Designing a minibinder against Terminase B

Target, Terminase B from Methyloceanibacter marginalis: MDADVSWQKAWAESRDDPLRFVTGVLGAQPEPWQSQALEAIGKHDRVSIRSGHGVGKTTLQAWLVLWFMLTRSSCKIPVAANSQSQLRDTIWPEIAKWHRKLPAPLREKIEVQAERVVLLTNPEGSFAVRRTASKDNPEALQGFHADNLLFLIDEASGIDDVVFEVGLGALSRPARRLS

Starting binder, 63 residues: MSPDEDYDLIIQLFNGRISESEFFRLVRERNREHGRNRRYRVDRSEGLTIVETDDFVAIDINI

Computed backbone of the complex, before any changes:
């Protein structure tokens, strides 16, 4: 009867509550803006976060990947950034860091690979995948179909600001055309 | 396409190009012109501006 039992309750309650997952399963202490972003993502289908450089949105991305994969039976999570080096050198290592902080039963369900993060019981139906994508080549994000979709898009829009977008979707109907 | 019908106005608000009262006035004008009923809440706190509607949230972090 120790703290390990309390993470199972947090996990069970976290499907629509990523803040609960981050605090109760990962044991993290979000900054106030991260808490507000997590609350918004739990309540709304689309969240756009604008910031200056150096705000540290990489940790938020890692938390969302693990939360979504561990609270849905199947899912696809395109993780998009402007460059492969950003994905390889910042985002993926952060995912690996927080993967190791999961309670062992959850950690054992997930494998962090070079190009994907997979749920081992369903690696073709439940994964996050890295993509380079921007306004200039949006087609890299087309063609994803899953019962549970989470788009994480990190776009640099200029020297002074960065936009990070989160989009939640469900596939039981044809997707609306983006224009 | 943008994540919200009034994203251009939200960005102008974040940039200080329009005031909060101007933002609400322009939204009301668009509602009348297009027969829509979009409503927004704007919260300002230390270092954060949050614009919220039912299905979308925009957060501006001024650090």
């Amino acid at each position: 009867m120790d703290a390990d039992v309390s993470w199972q309750k947090a996990w069970a309650e976290s499907r629509d509550d990523p803040l609960r997952f981050v605090t109760g399963v990962l044991g993290a202490q979000p900054e106030p803006w991260q808490s507000q972003a997590l609350e918004a993502i739990g309540k709304h289908d689309r969240v756009s976060i604008r910031s200056g450089h150096g705000v540290g949105k990489t940790t938020l991305q890692a938390w969302l990947v693990l939360w979504f994969m561990l609270t849905r039976s199947s899912c696809k999570i395109p993780v998009a950034a402007n460059s492969q080096s950003q994905l390889r050198d910042t985002i993926w290592p952060e995912i690996a860091k927080w993967h190791r902080k999961l309670p062992a039963p959850l950690r054992e369900k997930i494998e962090v690979q070079a190009e994907r993060v997979v749920l081992l019981t369903n690696p073709e139906g439940s994964f996050a995948v890295r993509r380079t994508a921007s306004k200039d080549n949006p087609e890299a994000l087309q063609g994803f179909h899953a019962d549970n979709l989470l788009f994480l898009i990190d776009e640099a829009s200029g020297i002074d600001d960065v936009v990070f977008e989160v989009g939640l979707g469900a596939l039981s109907r044809p997707a609306r055309r983006l224009s | 396409m943008s994540p919200d019908e009034d994203y251009d106005l939200i960005i102008q608000l974040f940039n200080g190009r329009i005031s909060e009262s101007e933002f609400f006035r322009l939204v009301r004008e668009r509602n009348r012109e297009h027969g829509r009923n979009r409503r927004y809440r704007v919260d300002r706190s230390e270092g954060l501006t949050i614009v919220e509607t039912d299905d979308f949230v925009a957060i501006d972090i001024n650090i």

The site centres on a target strand, R46 to S51, which the binder's third strand joins through backbone hydrogen bonds. The binder's second strand lies against target W33, Q36 and H44, while its first helix reaches target S48 and R50. Every structure and binding effect here is computed, not measured. Each step mutates the incumbent, the best design so far, and is compared with it. Mutated residues are always the binder's.

1. Q: Second-strand L48 packs on target W33; third-strand I59 touches target A37 and I49 and pairs with the target strand. What do L48→W and I59→N do? A: Computed binding goes down sharply, and no reliable pose emerges. A bulky ring may crowd the interface, or polar asparagine may suit a hydrophobic spot poorly.

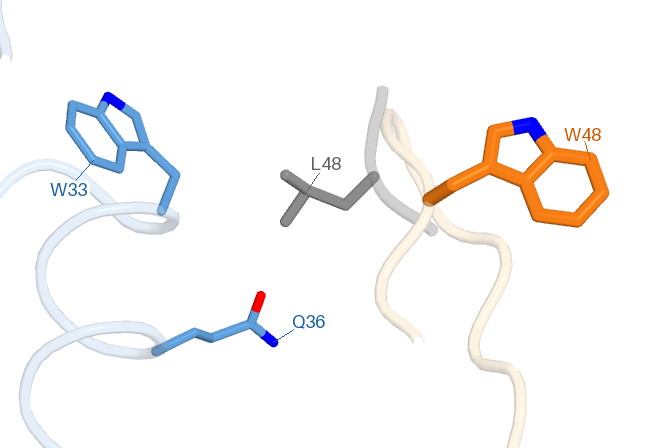
L48→W laid onto the earlier pose near target W33 and Q36, with the old side chain gray, the new one orange and target residues blue. Dashes in these pictures mark polar contacts in a single prediction; the description keeps to bonds found in a majority of the models.

2. Q: First-helix Y7 hydrogen-bonds to target S48. What follows from Y7→F? A: The variant is predicted to bind better and becomes the incumbent. F7 has no steady contact, but the pose shifts: binder I11 gains target D161 and F164, and binder R17 forms a salt bridge with D161, while some strand packing is lost. Removing the hydroxyl may let the helix settle better.

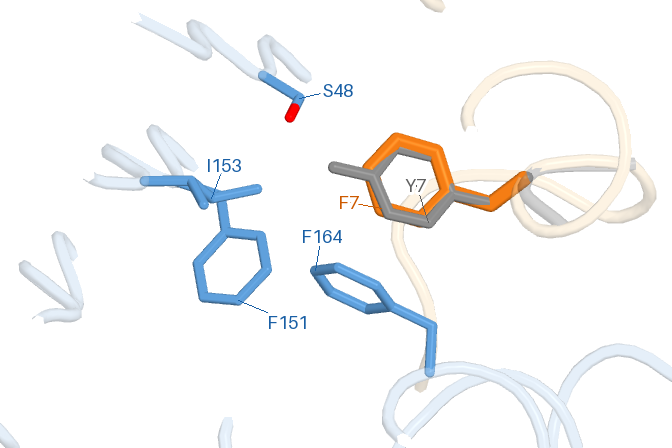
Y7→F near target S48, F151, I153 and F164.

3. Q: Terminal M1 and S2 lack steady contacts, I50 packs on target A40, and loop T53 grazes target H44. How do M1→L, S2→I, I50→F and T53→S fare? A: The modelled interaction gets weaker. L1 reaches target F151 and I153 and F50 moves to target Q36, but the shifted pose loses the new I11 and R17 contacts, perhaps outweighing those gains.

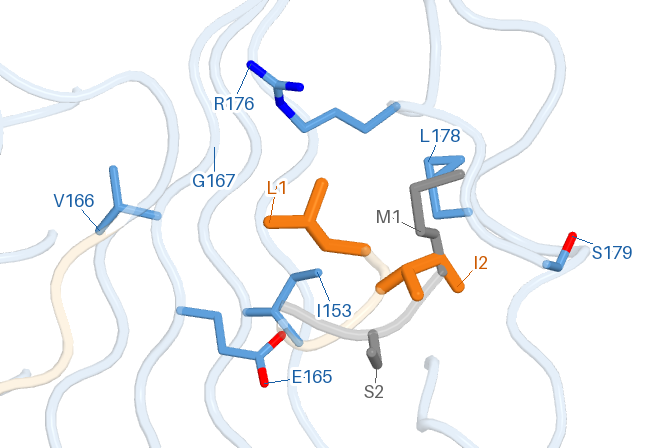
M1→L and S2→I near target I153, E165 and R176.

4. Q: P3 has no steady contact, D54 skims target H44, strand residue V57 packs on target H44 and V47, and I63 meets target W33 and K57. What about P3→E, D54→P, V57→W and I63→V? A: The set is predicted to destabilize the complex greatly. W57 keeps H44 but loses its backbone bonds to target R46 and S48, and V63 leaves W33. Disrupted strand pairing is a plausible cause.

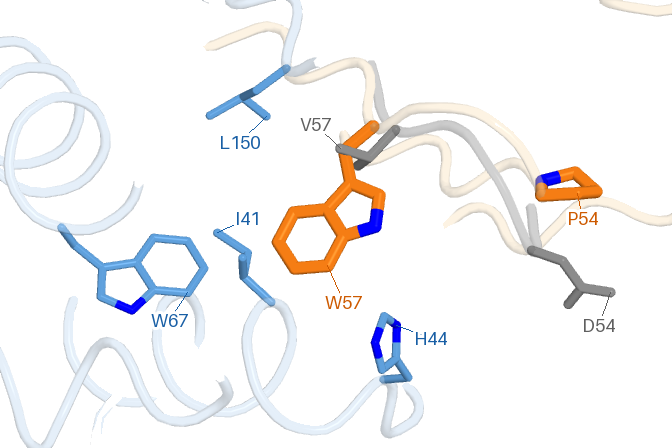
V57→W and D54→P near target I41, H44 and W67.

5. Q: L48 now packs on target Q36 and I50 on target A40; D8 and D54 contribute little contact. What happens with D8→Y, L48→K, I50→M and D54→L? A: The variant is predicted to bind far worse and finds no dependable pose. Putting a charge into the second strand's packing face could be costly, though the mutations cannot be separated.

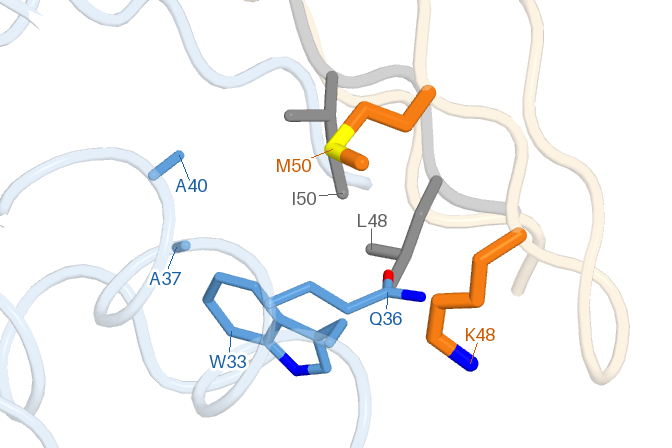
L48→K and I50→M near target W33, Q36, A37 and A40.

6. Q: S2 has no steady partner, and third-strand A58 only brushes target S48. What is the effect of S2→D and A58→V? A: Computed binding goes up, and both are kept. V58 packs on target L168, while D2 stays free and the R17 salt bridge disappears. Valine suits strands and adds hydrophobic surface, making it the likelier contributor, though it is not tested alone.

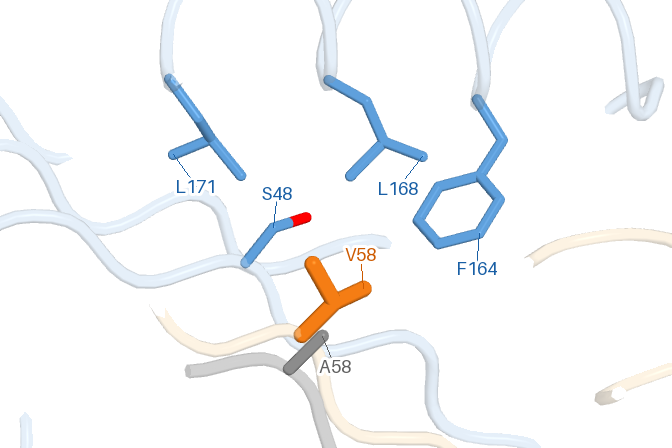
A58→V near target S48, F164, L168 and L171.

7. Q: Second-strand E52 hydrogen-bonds to target H44, which T53 just reaches. What comes of E52→D and T53→E? A: The pair is computed to be highly unfavorable, leaving the pose uncertain. Adjacent acids might disturb the turn, but there are no reliable contacts to explain the result.

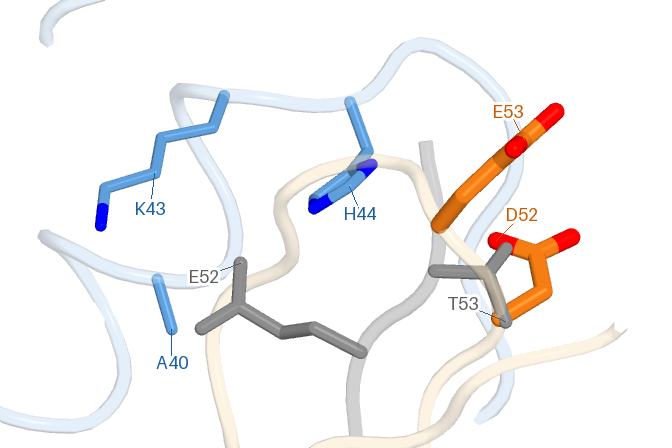
E52→D and T53→E laid onto the earlier pose near target A40, K43 and H44.

8. Q: I50 rests on target Q36 and A40, and terminal I63 on target W33. How does the complex respond to I50→E and I63→K? A: The modelled interaction gets much weaker, with no trustworthy pose. Both mutations put a charge where a hydrophobic side chain packed, which probably costs favorable burial.

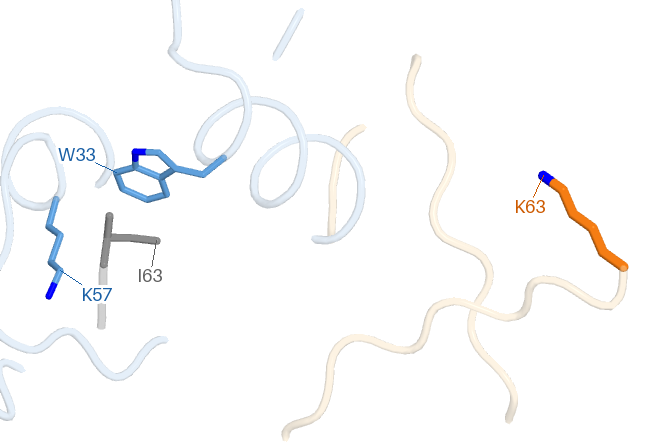
I63→K laid onto the earlier pose near target W33 and K57.

9. Q: Helical I11 packs on target D161, F164, E165 and L168; S45 and E52 hydrogen-bond to target Q36 and H44, respectively; I63 touches target W33. What do I11→M, S45→H, E52→Q and I63→L bring? A: Computed binding goes down steeply. The pose shifts, M11 loses E165, and H45 packs on Q36 without the hydrogen bond. Q52 and L63 keep their partners, and these modest changes do not clearly explain so large a drop.

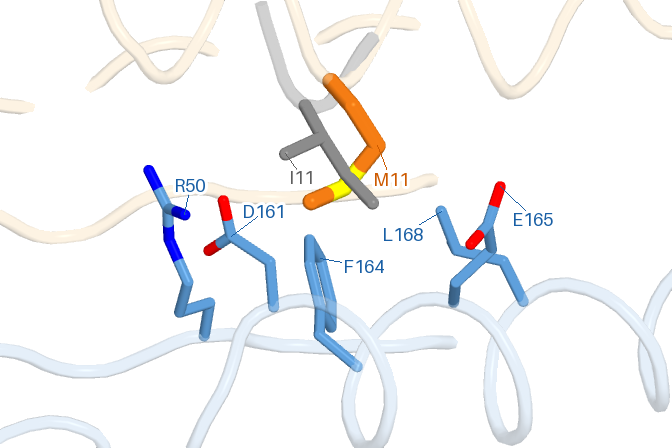
I11→M near target R50, D161, F164, E165 and L168.

10. Q: Loop residues P3 and N37 lack steady contacts, while D43 and T53 lightly touch target Q36 and H44, respectively. What results from P3→Y, N37→D, D43→I and T53→N? A: The set is predicted to stabilize the complex and is carried forward. Y3 packs on the target loop at R173, P174 and A175; the others gain no contacts. An aromatic ring against proline is a plausible benefit, though its share is not isolated.

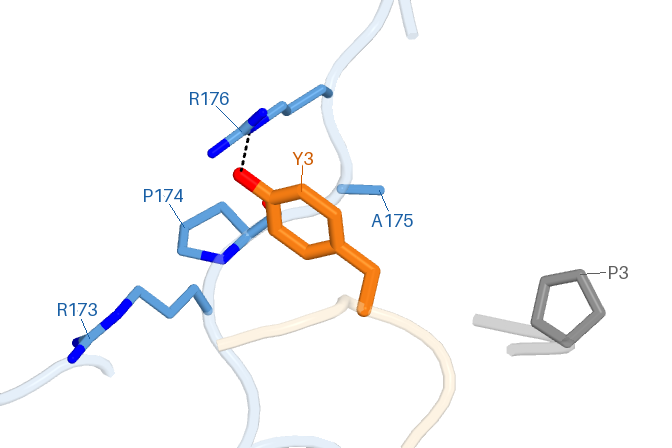
P3→Y near target R173, P174, A175 and R176.

11. Q: V58 packs on target L168. What does V58→K do? A: It is predicted to bind far worse. K58 merely grazes target S48, and in the shifted pose binder F7 loses target L168 and G169, and I11 loses target D161. A long, charged side chain apparently disrupts the hydrophobic cluster shared by strand and helix.

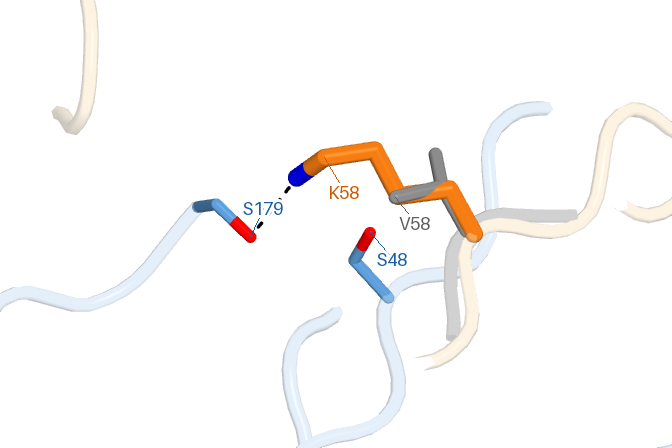
V58→K near target S48 and S179.

12. Q: E5 touches target S172, N53 and D55 skim the target near H44, and third-strand I61 packs on target W33, I49 and K57. How do E5→Y, N53→Q, D55→E and I61→H turn out? A: Together they are computed to be very unfavorable, and no reliable pose remains. A polar ring at the well-packed position 61 is one suspect.

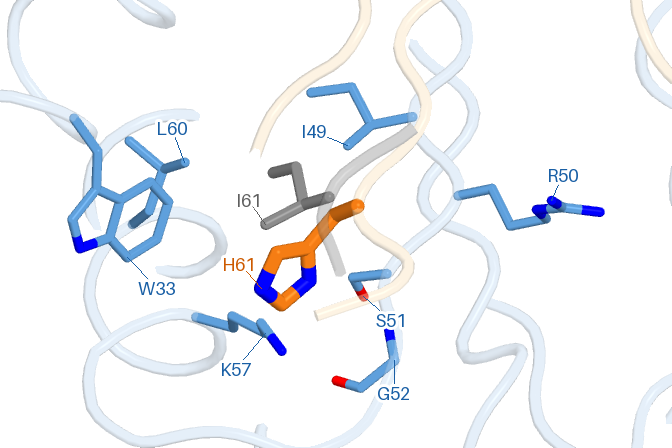
I61→H laid onto the earlier pose near target W33, I49, K57 and L60.

13. Q: Y3 lies on target R173 to A175, and loop F56 on target R46 and L171. What follows Y3→F and F56→M? A: The modelled interaction gets weaker. M56 keeps both partners, but F3 only brushes target S172. The tyrosine hydroxyl may help hold the ring in place, although losing the ring at 56 could also matter.

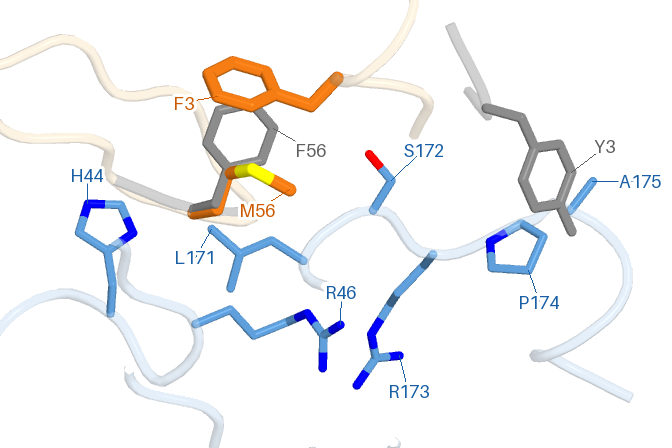
F56→M and Y3→F near target R46, L171, S172 and P174.

14. Q: Second-helix R30 has no steady target contact. Does R30→A matter? A: Computed binding is essentially unchanged, so the incumbent stays. A30 makes no contact either, as expected away from the interface.

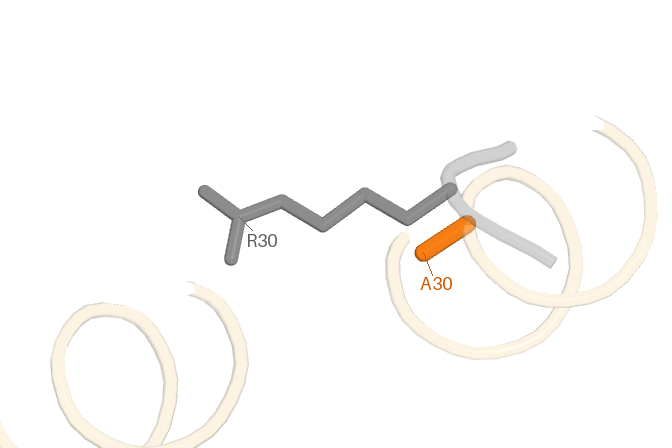
R30→A, with no target residue close enough to draw.

15. Q: Loop N62, between I61 and I63, has no steady partner. What about N62→A? A: The variant is predicted to bind about as well and is not kept. A62 just grazes target K57, suggesting that this side chain contributes little.

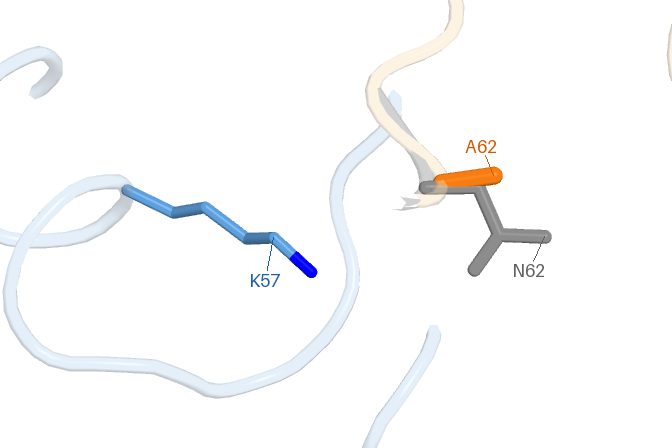
N62→A near target K57.

16. Q: D8 skims target E165, R38 is free, and S45 and E52 still hydrogen-bond to target Q36 and H44. What happens with D8→K, R38→V, S45→K and E52→T? A: The modelled interaction holds level, and the incumbent remains. K8 packs on E165, K45 on Q36 and T52 on H44. Either the hydrogen bonds are dispensable or the new packing offsets their loss.

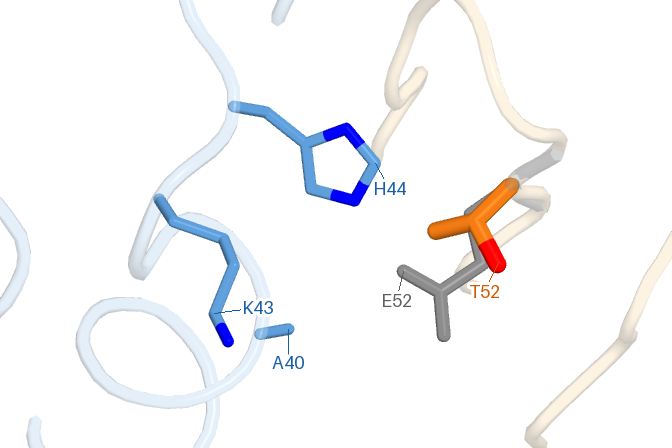
E52→T near target A40, K43 and H44.

17. Q: D8 sits at the edge of target E165, and second-helix V27 has no steady contact. What do D8→A and V27→I change? A: The pair is computed to be neutral and is set aside. Neither new residue holds a contact, so the nearby acids were probably costing little.

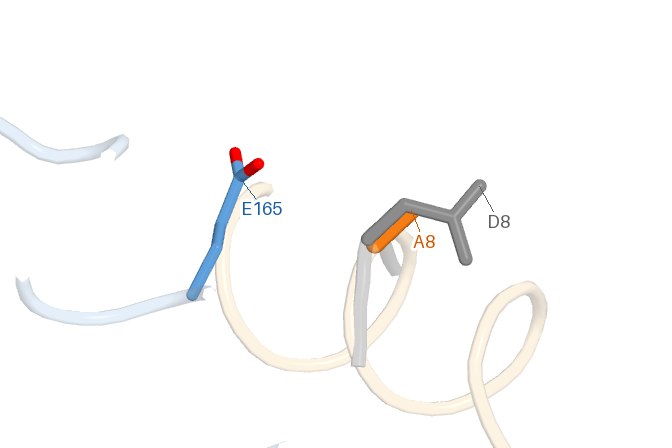
D8→A near target E165.

18. Q: I61 packs on target W33, I49 and K57, with backbone bonds to target R50 and G52. What does I61→W do? A: It is predicted to destabilize the complex severely. W61 keeps the backbone bonds and reaches target A37, S51 and L60, but loses W33. The ring is probably too large for this space, despite touching more of it.

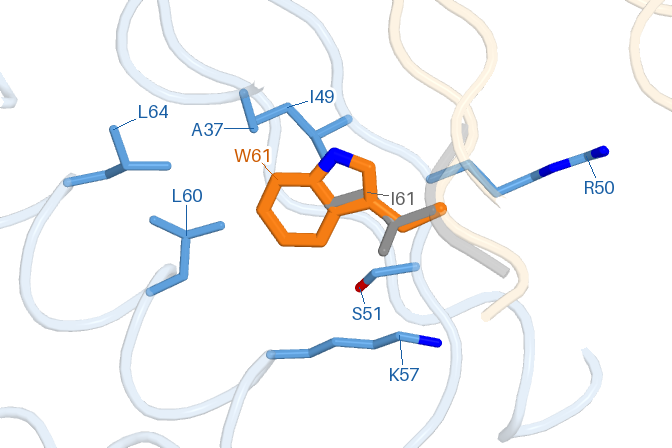
I61→W near target A37, I49, S51, K57 and L60.

The best design comes from step 10 and carries S2→D, P3→Y, Y7→F, N37→D, D43→I, T53→N and A58→V. It is predicted to bind far better than the start, with a confidently modelled interface.

Final binder: MDYDEDFDLIIQLFNGRISESEFFRLVRERNREHGRDRRYRVIRSEGLTIVENDDFVVIDINI

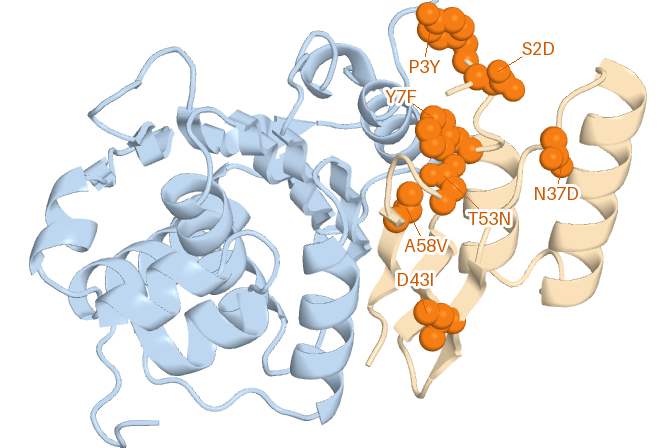
The final complex, with the target pale blue, the binder pale orange and side chains that differ from the start as orange spheres.

The predictions favor a binder strand paired with target R46 to G52, carrying branched hydrophobic side chains at 57, 58, 59 and 61, with D60 forming a salt bridge to target R50. The evidence is clearest at 58, where lysine is strongly disfavored, and at 61, where tryptophan is.

On one side, the predictions favor binder F7, I11 and V58 gathered around target L168, with I11 and F14 covering target F164. Phenylalanine is preferred to tyrosine at 7, whereas tyrosine appears to suit position 3, against target P174. On the other side, binder L48, I50 and I63 cover target Q36, A40 and W33. Every variant that changes them is predicted to bind worse, though always with other mutations present.

Binder positions 8, 30 and 62 look tolerant. The predictions argue against charges in the hydrophobic packing, oversized rings on the paired strand, and changes that pull the first helix off the target.